# Design review: a minibinder for a DUF1367 family protein from Serratia ficaria

Target sequence, possibly a single domain of the protein: MRPIGDRRNLKHHRKFWKLLELGFSYWEPNWTFVSDPEKWIAHEVAKTLAAQAGDPLLYDSITKLIADSVLQRVAAQRQRRFDAEAVKTTEAYLNHVMVKAGFYDLAANPDGGTLKQRWSIAFVNMSQEKFDKVYNGVAGVIWNETLQQHFTDEYDMKQMVNQLMNF

Starting binder, 74 residues: NDDYDDYDDESDYVFFGFYDFFETGDGREFLRAFAAVLAENPDLIRFLERLARRAGPGIRFFLRRLLYLARRAA

In silico complex, binder last:
Amino acid sequence: MRPIGDRRNLKHHRKFWKLLELGFSYWEPNWTFVSDPEKWIAHEVAKTLAAQAGDPLLYDSITKLIADSVLQRVAAQRQRRFDAEAVKTTEAYLNHVMVKAGFYDLAANPDGGTLKQRWSIAFVNMSQEKFDKVYNGVAGVIWNETLQQHFTDEYDMKQMVNQLMNF
Amino acid sequence: NDDYDDYDDESDYVFFGFYDFFETGDGREFLRAFAAVLAENPDLIRFLERLARRAGPGIRFFLRRLLYLARRAA
Repeated sequence: MRPIGDRRNLKHHRKFWKLLELGFSYWEPNWTFVSDPEKWIAHEVAKTLAAQAGDPLLYDSITKLIADSVLQRVAAQRQRRFDAEAVKTTEAYLNHVMVKAGFYDLAANPDGGTLKQRWSIAFVNMSQEKFDKVYNGVAGVIWNETLQQHFTDEYDMKQMVNQLMNF
Repeated sequence: NDDYDDYDDESDYVFFGFYDFFETGDGREFLRAFAAVLAENPDLIRFLERLARRAGPGIRFFLRRLLYLARRAA
């Protein structure tokens, strides 16, 4: 007979990955993929075009739209390139939310600093009780940073994850 | 008289400075994003075509390149 209390719930592990994929699908780090110099260039181009058009006041309202639209598309293109390396992109989001939720260890950087190394969630490396804490903490981070503006409340988000579990 | 006509050259000259950025990989991504915005906004394309006819050489060069990319993206 096997101890039942030591087994990882495979359904709960699948649910964690569905939650991560849902969060990733709405993850819009657009502004984190553009630098401050690039933001400056986008706005300077738009301002210069407005001045050459001879109506700086009217073009000021259009300037913000043009520059912000360009920057958003640049960030989205860089995000899609990051996502085209898909396994690494999903892993980057996992690293982000795990670190933000506090589920990491500090490791020495060979160059003399420290880095945050997320806990492994591999089936063989974590008890069910520890995984439940990780799941709930990560769900909170994903809700607060990524999903809360796309769902009425956290209950509705959980219902979507349950639907995604259906085949 | 050429010196007097240089009154607005500083804006045009700034665009020559941007040219080095636009030849980088990041700069080409920036131009493609700009072109995509234009391809979705025909009124903006027409506006920039009119502006290119009266702009100085630096701005005109930039606009011609941008409009070329926008037409190919449409």

The site is helical. Target residues I41, V45, L49, I66 and V70 form a hydrophobic surface, bordered by acidic E38 and E44, polar Q52 and S69, and basic R73, R78 and R81. The binder meets it with four helices. Below, target residues are always labelled as such, and all others belong to the binder. Every structure and binding effect described here comes from computation, not measurement.

## Helices 1 and 2 along the hydrophobic surface and its arginines

Versus the starting design, our first reference, the F18T/V37D mutant is probably the weaker binder. In the reference, F18 lies against target W40, I41 and E44, and V37 against target S69 and V70. The mutant cannot be placed reliably, so its contacts are unknown, but two short polar side chains plausibly cover less hydrophobic surface.

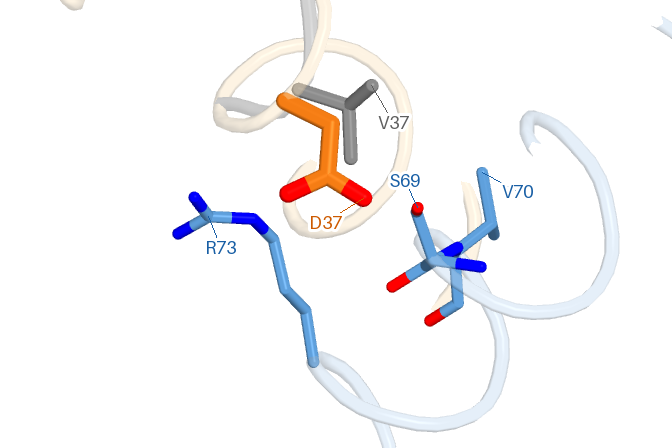
V37D overlaid on the reference pose near target S69, V70 and R73, with the old side chain gray, the new one orange and target residues blue. Each close-up shows one of several predicted models, with close polar atoms joined by dashes; the text counts only contacts that most of the models share.

For A33K/A36F, the predicted call is reduced binding. Both alanines sit on helix 2 against target R73. The mutant has no dependable placement; a lysine beside that arginine may be repelled, and either larger side chain could crowd it.

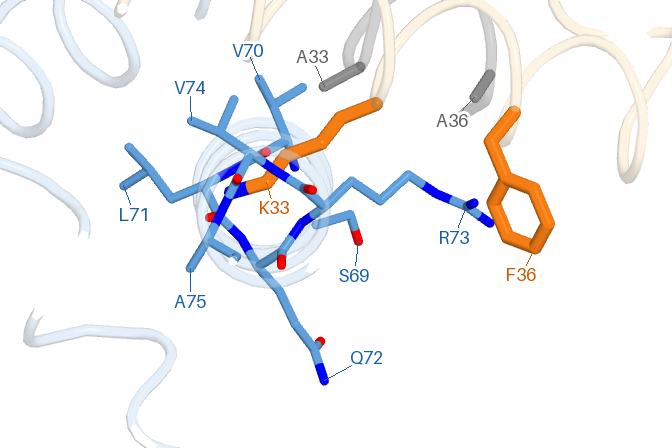
A33K and A36F overlaid on the reference pose, with target residues S69 through A75.

Of the reference and the V14M/F30M/V37E/L51I mutant, the better predicted binder is the mutant. E37 keeps the valine's contact with target V70 and adds a hydrogen bond to target S69 and a salt bridge to target R73. Glutamate seems suited here, with enough carbon chain to pack and enough reach to pair its charge. M30 retains target A42 while exchanging target I41 and V70 for target E38. I51 shifts from target L49 and Q52 to target Q52 and A53, and M14 grazes target E44 and T48, where valine had no steady partner. No mutation can be credited alone, and all four enter the reference.

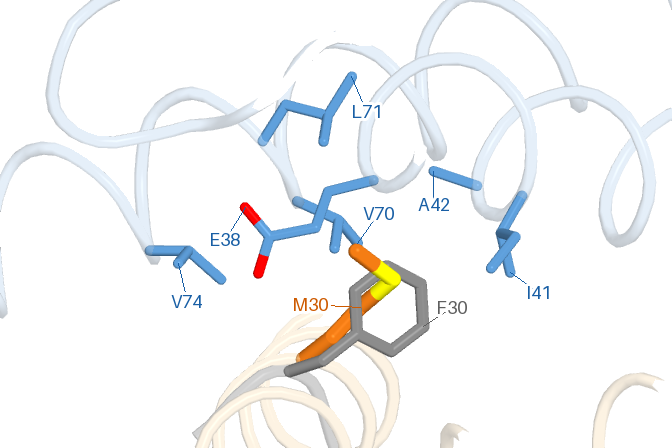
F30M with target E38, I41, A42, V70, L71 and V74.

So, F18W/F21V/E29S/E37K versus the new reference: the mutant is expected to bind far more weakly. It alters both rings that cover target I41, removes the acid at 29 that pairs with target R78 and R81, and reverses the charge facing target R73. Any of these could contribute, and there is no trustworthy model of the complex to separate them.

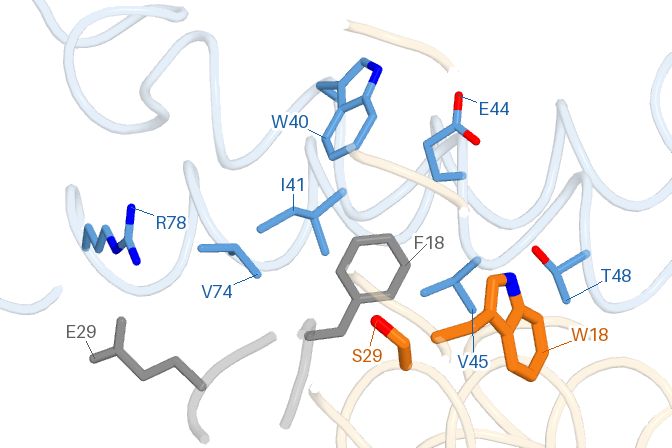
F18W and E29S overlaid on the reference pose, with target residues including W40, I41, V74 and R78.

Against the reference, A36S/E37A probably binds more weakly. Serine puts a hydroxyl where A36 meets target R73, and alanine at 37 can make neither the hydrogen bond to target S69 nor the salt bridge to target R73. Losing those bonds is a reasonable explanation, although the mutant's position is uncertain.

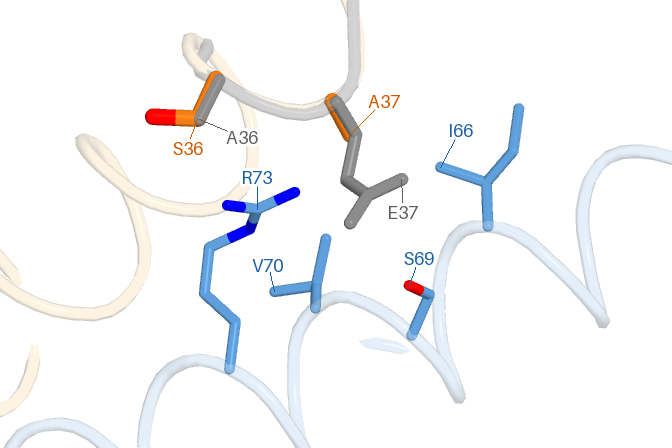
E37A and A36S overlaid on the reference pose, with target I66, S69, V70 and R73.

The prediction for S11V/F18H is that it reduces binding. S11 only brushes target T48, whereas F18 spans target W40, I41, E44 and V45. The smaller, more polar histidine may suit that patch poorly, but the mutant settles into no clear arrangement that would confirm this.

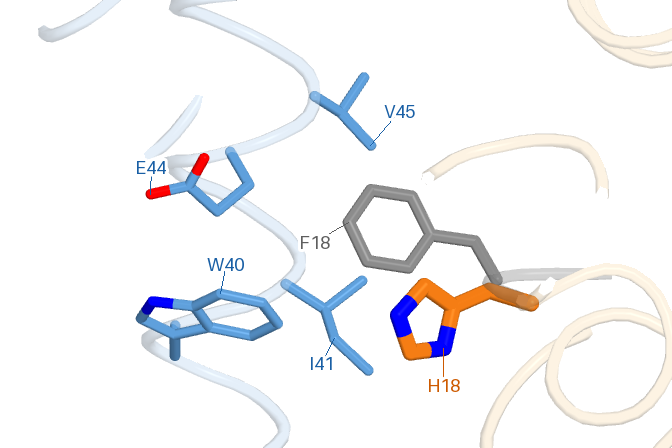
F18H overlaid on the reference pose, with target W40, I41, E44 and V45.

## The central hydrophobic patch and its flanks

Between the reference and D20Q/L38F, the computed advantage goes to the mutant. L38 has no steady target contact, but F38 reaches target L49 and I66, plausibly because the larger ring extends the hydrophobic interface. Meanwhile I51 loses target A53 and L63 loses target L49. Position 20 makes no lasting contact in either form, which points toward F38 without isolating it. Both mutations are carried forward.

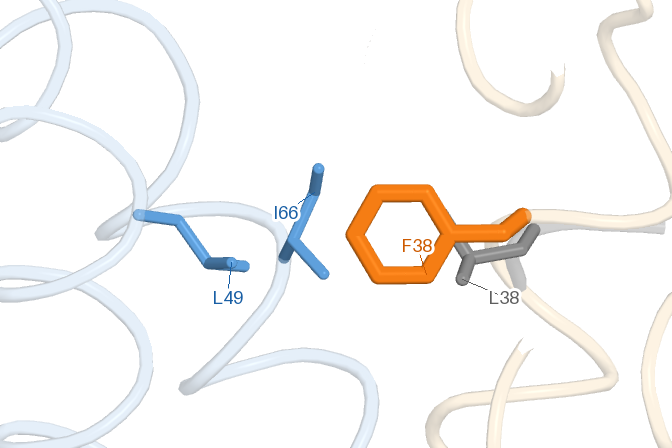
L38F with target L49 and I66.

Set F21M/E29Y beside this reference, and the mutant is modelled as the weaker binder. M21 holds target I41 but loses target E38. Y29 lies against target V74 and Q77 and hydrogen-bonds to target R81, replacing the salt bridges to target R78 and R81. Nearby, D26 trades its salt bridge with target R78 for a backbone hydrogen bond and no longer sits close to the like charge of target E38, while M30 gains target L71 and V74. The gains apparently fail to repay the lost ring and charge pairs.

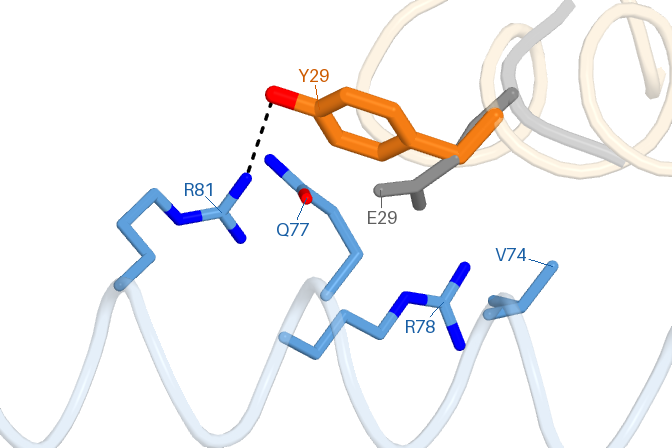
E29Y with target V74, Q77, R78 and R81.

Versus the reference, E23D/I59L is probably the stronger binder. Neither acid at 23 engages the target steadily, and L59 on helix 4 meets target T48 and Q52 just as isoleucine does. The contacts do not explain the gain. Both mutations join the reference.

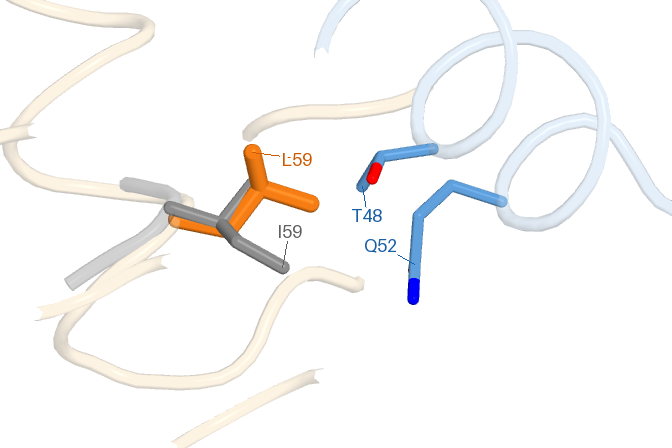
I59L with target T48 and Q52.

For F18W/D26V/F34L/E37M, the predicted call is greatly reduced binding. F34 spans target A42, V45, I66 and V70, of which leucine retains only the last. M37 rests on target I66 and S69, and V26 on target E38, but their uncharged side chains give up the salt bridges to target R73 and R78. W18 leaves target W40 and lies along target I41, E44, V45 and T48. E29, A33 and L44 also lose packing, suggesting that the hydrophobic center and its charged border suffer together.

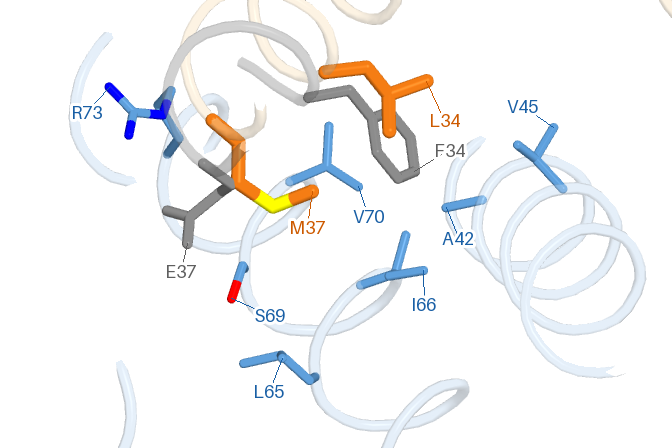
E37M and F34L with target residues including A42, V45, I66, S69, V70 and R73.

Of the reference and F34V/E37A, the reference is by far the better predicted binder. No reliable complex emerges for the mutant. Valine is presumably too short to span target V45, I66 and V70 as F34 does, and alanine again removes an acid from target R73.

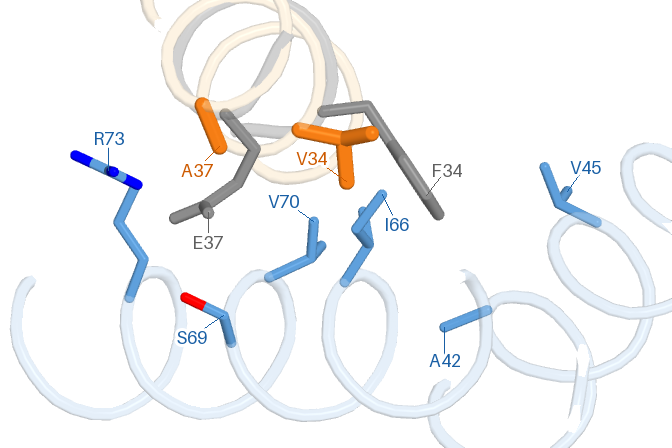
F34V and E37A overlaid on the reference pose, with target A42, V45, I66, S69, V70 and R73.

## Helices 3 and 4 around target Q52

So, F21E/L59F versus the reference: the mutant is computed to bind far more weakly. F21 covers target E38 and I41, whereas E21 holds neither, perhaps because an acid is unwelcome beside another acid and a hydrophobic side chain. F59 keeps target T48 and exchanges target Q52 for target L49. M30 gains target L71, but F18 loses target E44, F22 loses target V45, and D26 loses its salt bridge to target R78.

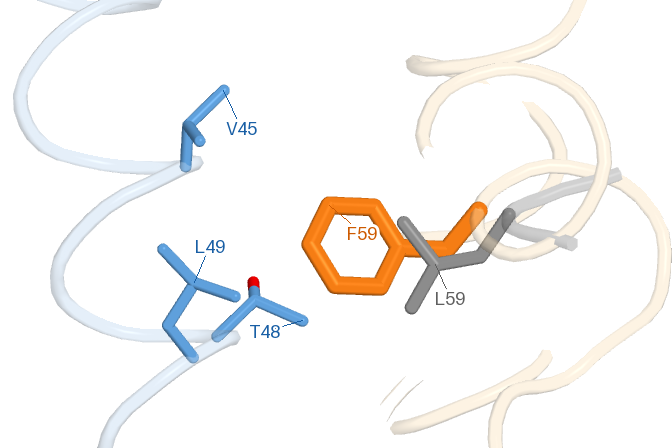
L59F with target V45, T48 and L49, the reference binder overlaid on the mutant's pose.

Compared with the reference, E29S/L59F is probably about as good a binder. S29 gives up the salt bridges to target R78 and R81 and only skims target V74 and Q77. F59 keeps target T48 and Q52 and picks up target L49, which I51 loses, while R54 gains a hydrogen bond to the backbone of target Q52. The two mutations may each be mild or may cancel, and neither is kept. Since L59F is tolerated here, F21E is the likelier cause of the previous mutant's large loss.

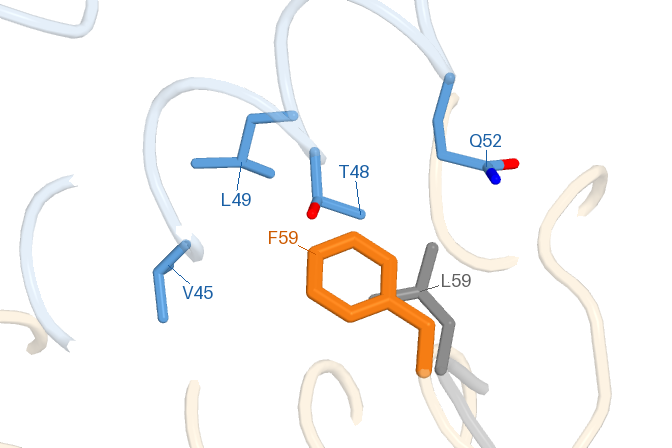
L59F with target V45, T48, L49 and Q52.

The prediction for R54T/G56P is that it enhances binding. R54 makes only glancing contact with target Q52, whereas T54 forms hydrogen bonds to it, including a backbone bond. The short hydroxyl side chain seems a good match for glutamine. In the following loop, P56 lightly touches target Q52 where glycine had no steady contact, and it may also stiffen the turn. Their contributions cannot be separated, and both are carried forward.

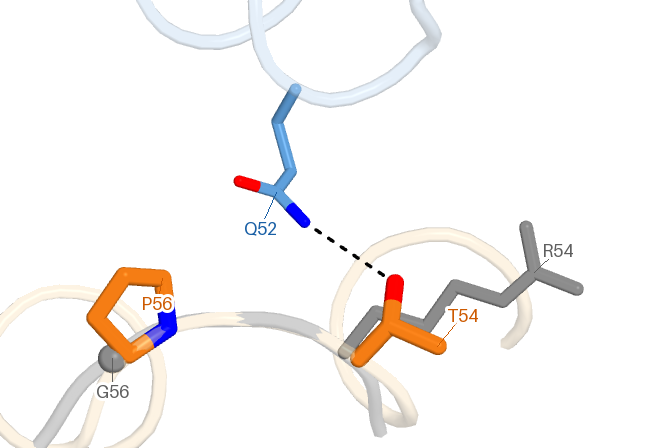
R54T and G56P with target Q52.

Between this reference and F47W/I51Y, the predictions favor the reference by a wide margin. F47 covers target L49, A53 and L58, and I51 covers target L49, Q52 and A53. Both replacements meet only target L49 and Q52. Farther off, L44 loses target I66, and E37 loses its packing against target S69 and V70, as though the bulkier rings prop helix 3 away and disturb its neighbor.

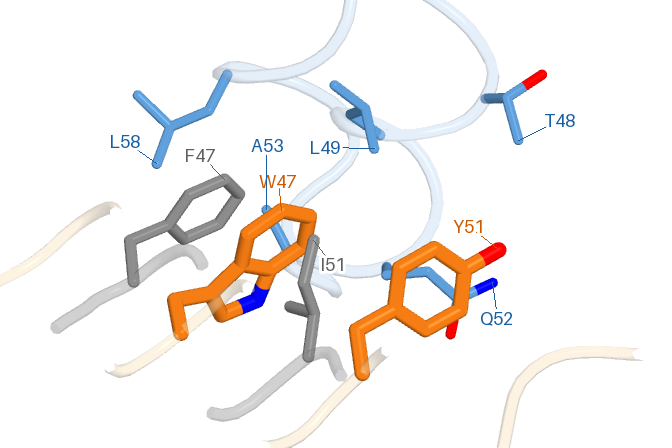
F47W and I51Y with target T48, L49, Q52, A53 and L58.

## Helix 2 at target R73, with position 10 on helix 1

Set E10P/A33E beside the reference, and the mutant is expected to bind far more weakly. E10 has no steady target contact, while A33 sits against target R73. An acid near arginine looks attractive, but there may be room only for a small residue, and proline could separately disrupt helix 1. The mutant's placement is too uncertain to decide.

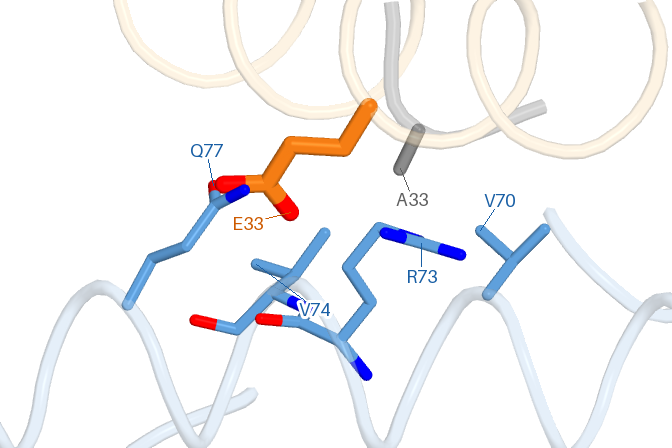
A33E overlaid on the reference pose, with target V70, R73, V74 and Q77.

Versus the reference, E10R/E37V is probably a much weaker binder. V37 still rests on target S69 and V70 but cannot form the salt bridge to target R73. Helix 3 changes too: F47 trades target L58 for target Q52, L44 loses target I66, and I51 loses target L49. The missing salt bridge is the most direct explanation, though R10, which like E10 has no steady target partner, could act through the binder's charge or fold.

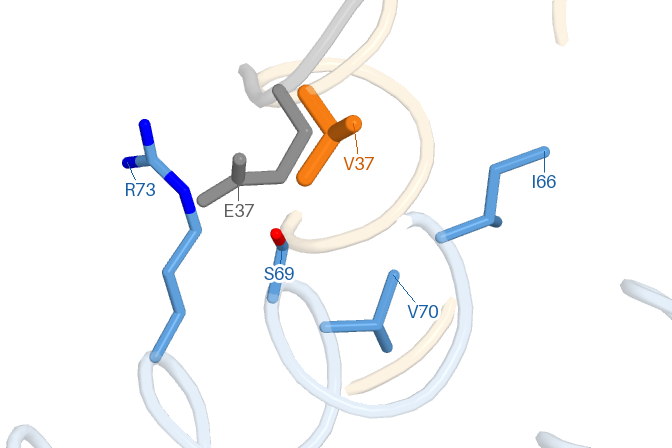
E37V with target I66, S69, V70 and R73.

## The whole interface

The best design overall is the reference established by R54T/G56P: NDDYDDYDDESDYMFFGFYQFFDTGDGREMLRAFAAEFAENPDLIRFLERIARTAPPGLRFFLRRLLYLARRAA

It carries V14M, D20Q, E23D, F30M, V37E, L38F, L51I, R54T, G56P and I59L. It is predicted to bind far better than the starting design, and its interface is modelled with confidence.

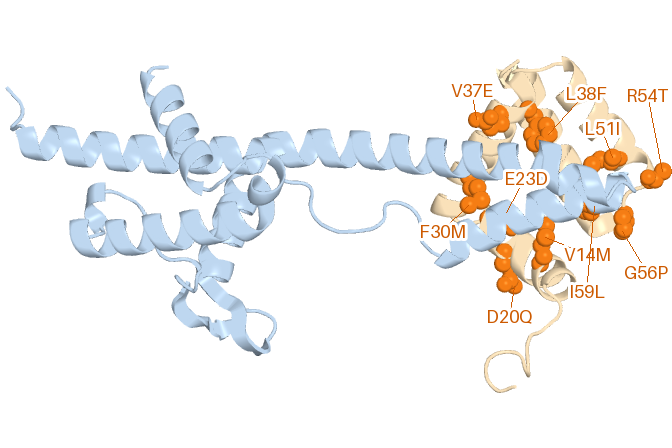
The final complex, with the target pale blue, the binder pale orange and side chains that differ from the start as orange spheres.

The predictions favor a continuous hydrophobic face built largely from phenylalanine. F18, F21 and F22 cover the patch at target I41 and V45, F34 and F38 bridge toward target I66, and F47 and I51 meet target L49 and A53. At the borders, they favor glutamate at 37 paired with target R73, alanines at 33 and 36 beside it, and the T54/P56 pair near target Q52. E40 also pairs with target R73, and D26 and E29 with target R78, although E29 appears replaceable in at least one setting.

The predictions argue against shrinking F21 or F34, putting polar residues at 18 or 21, giving up the glutamate at 37, and adding bulk at 33 and 36 or at 47 and 51. Every mutant combines mutations, so these preferences are inferences, best supported where several mutants agree, as at positions 21 and 37.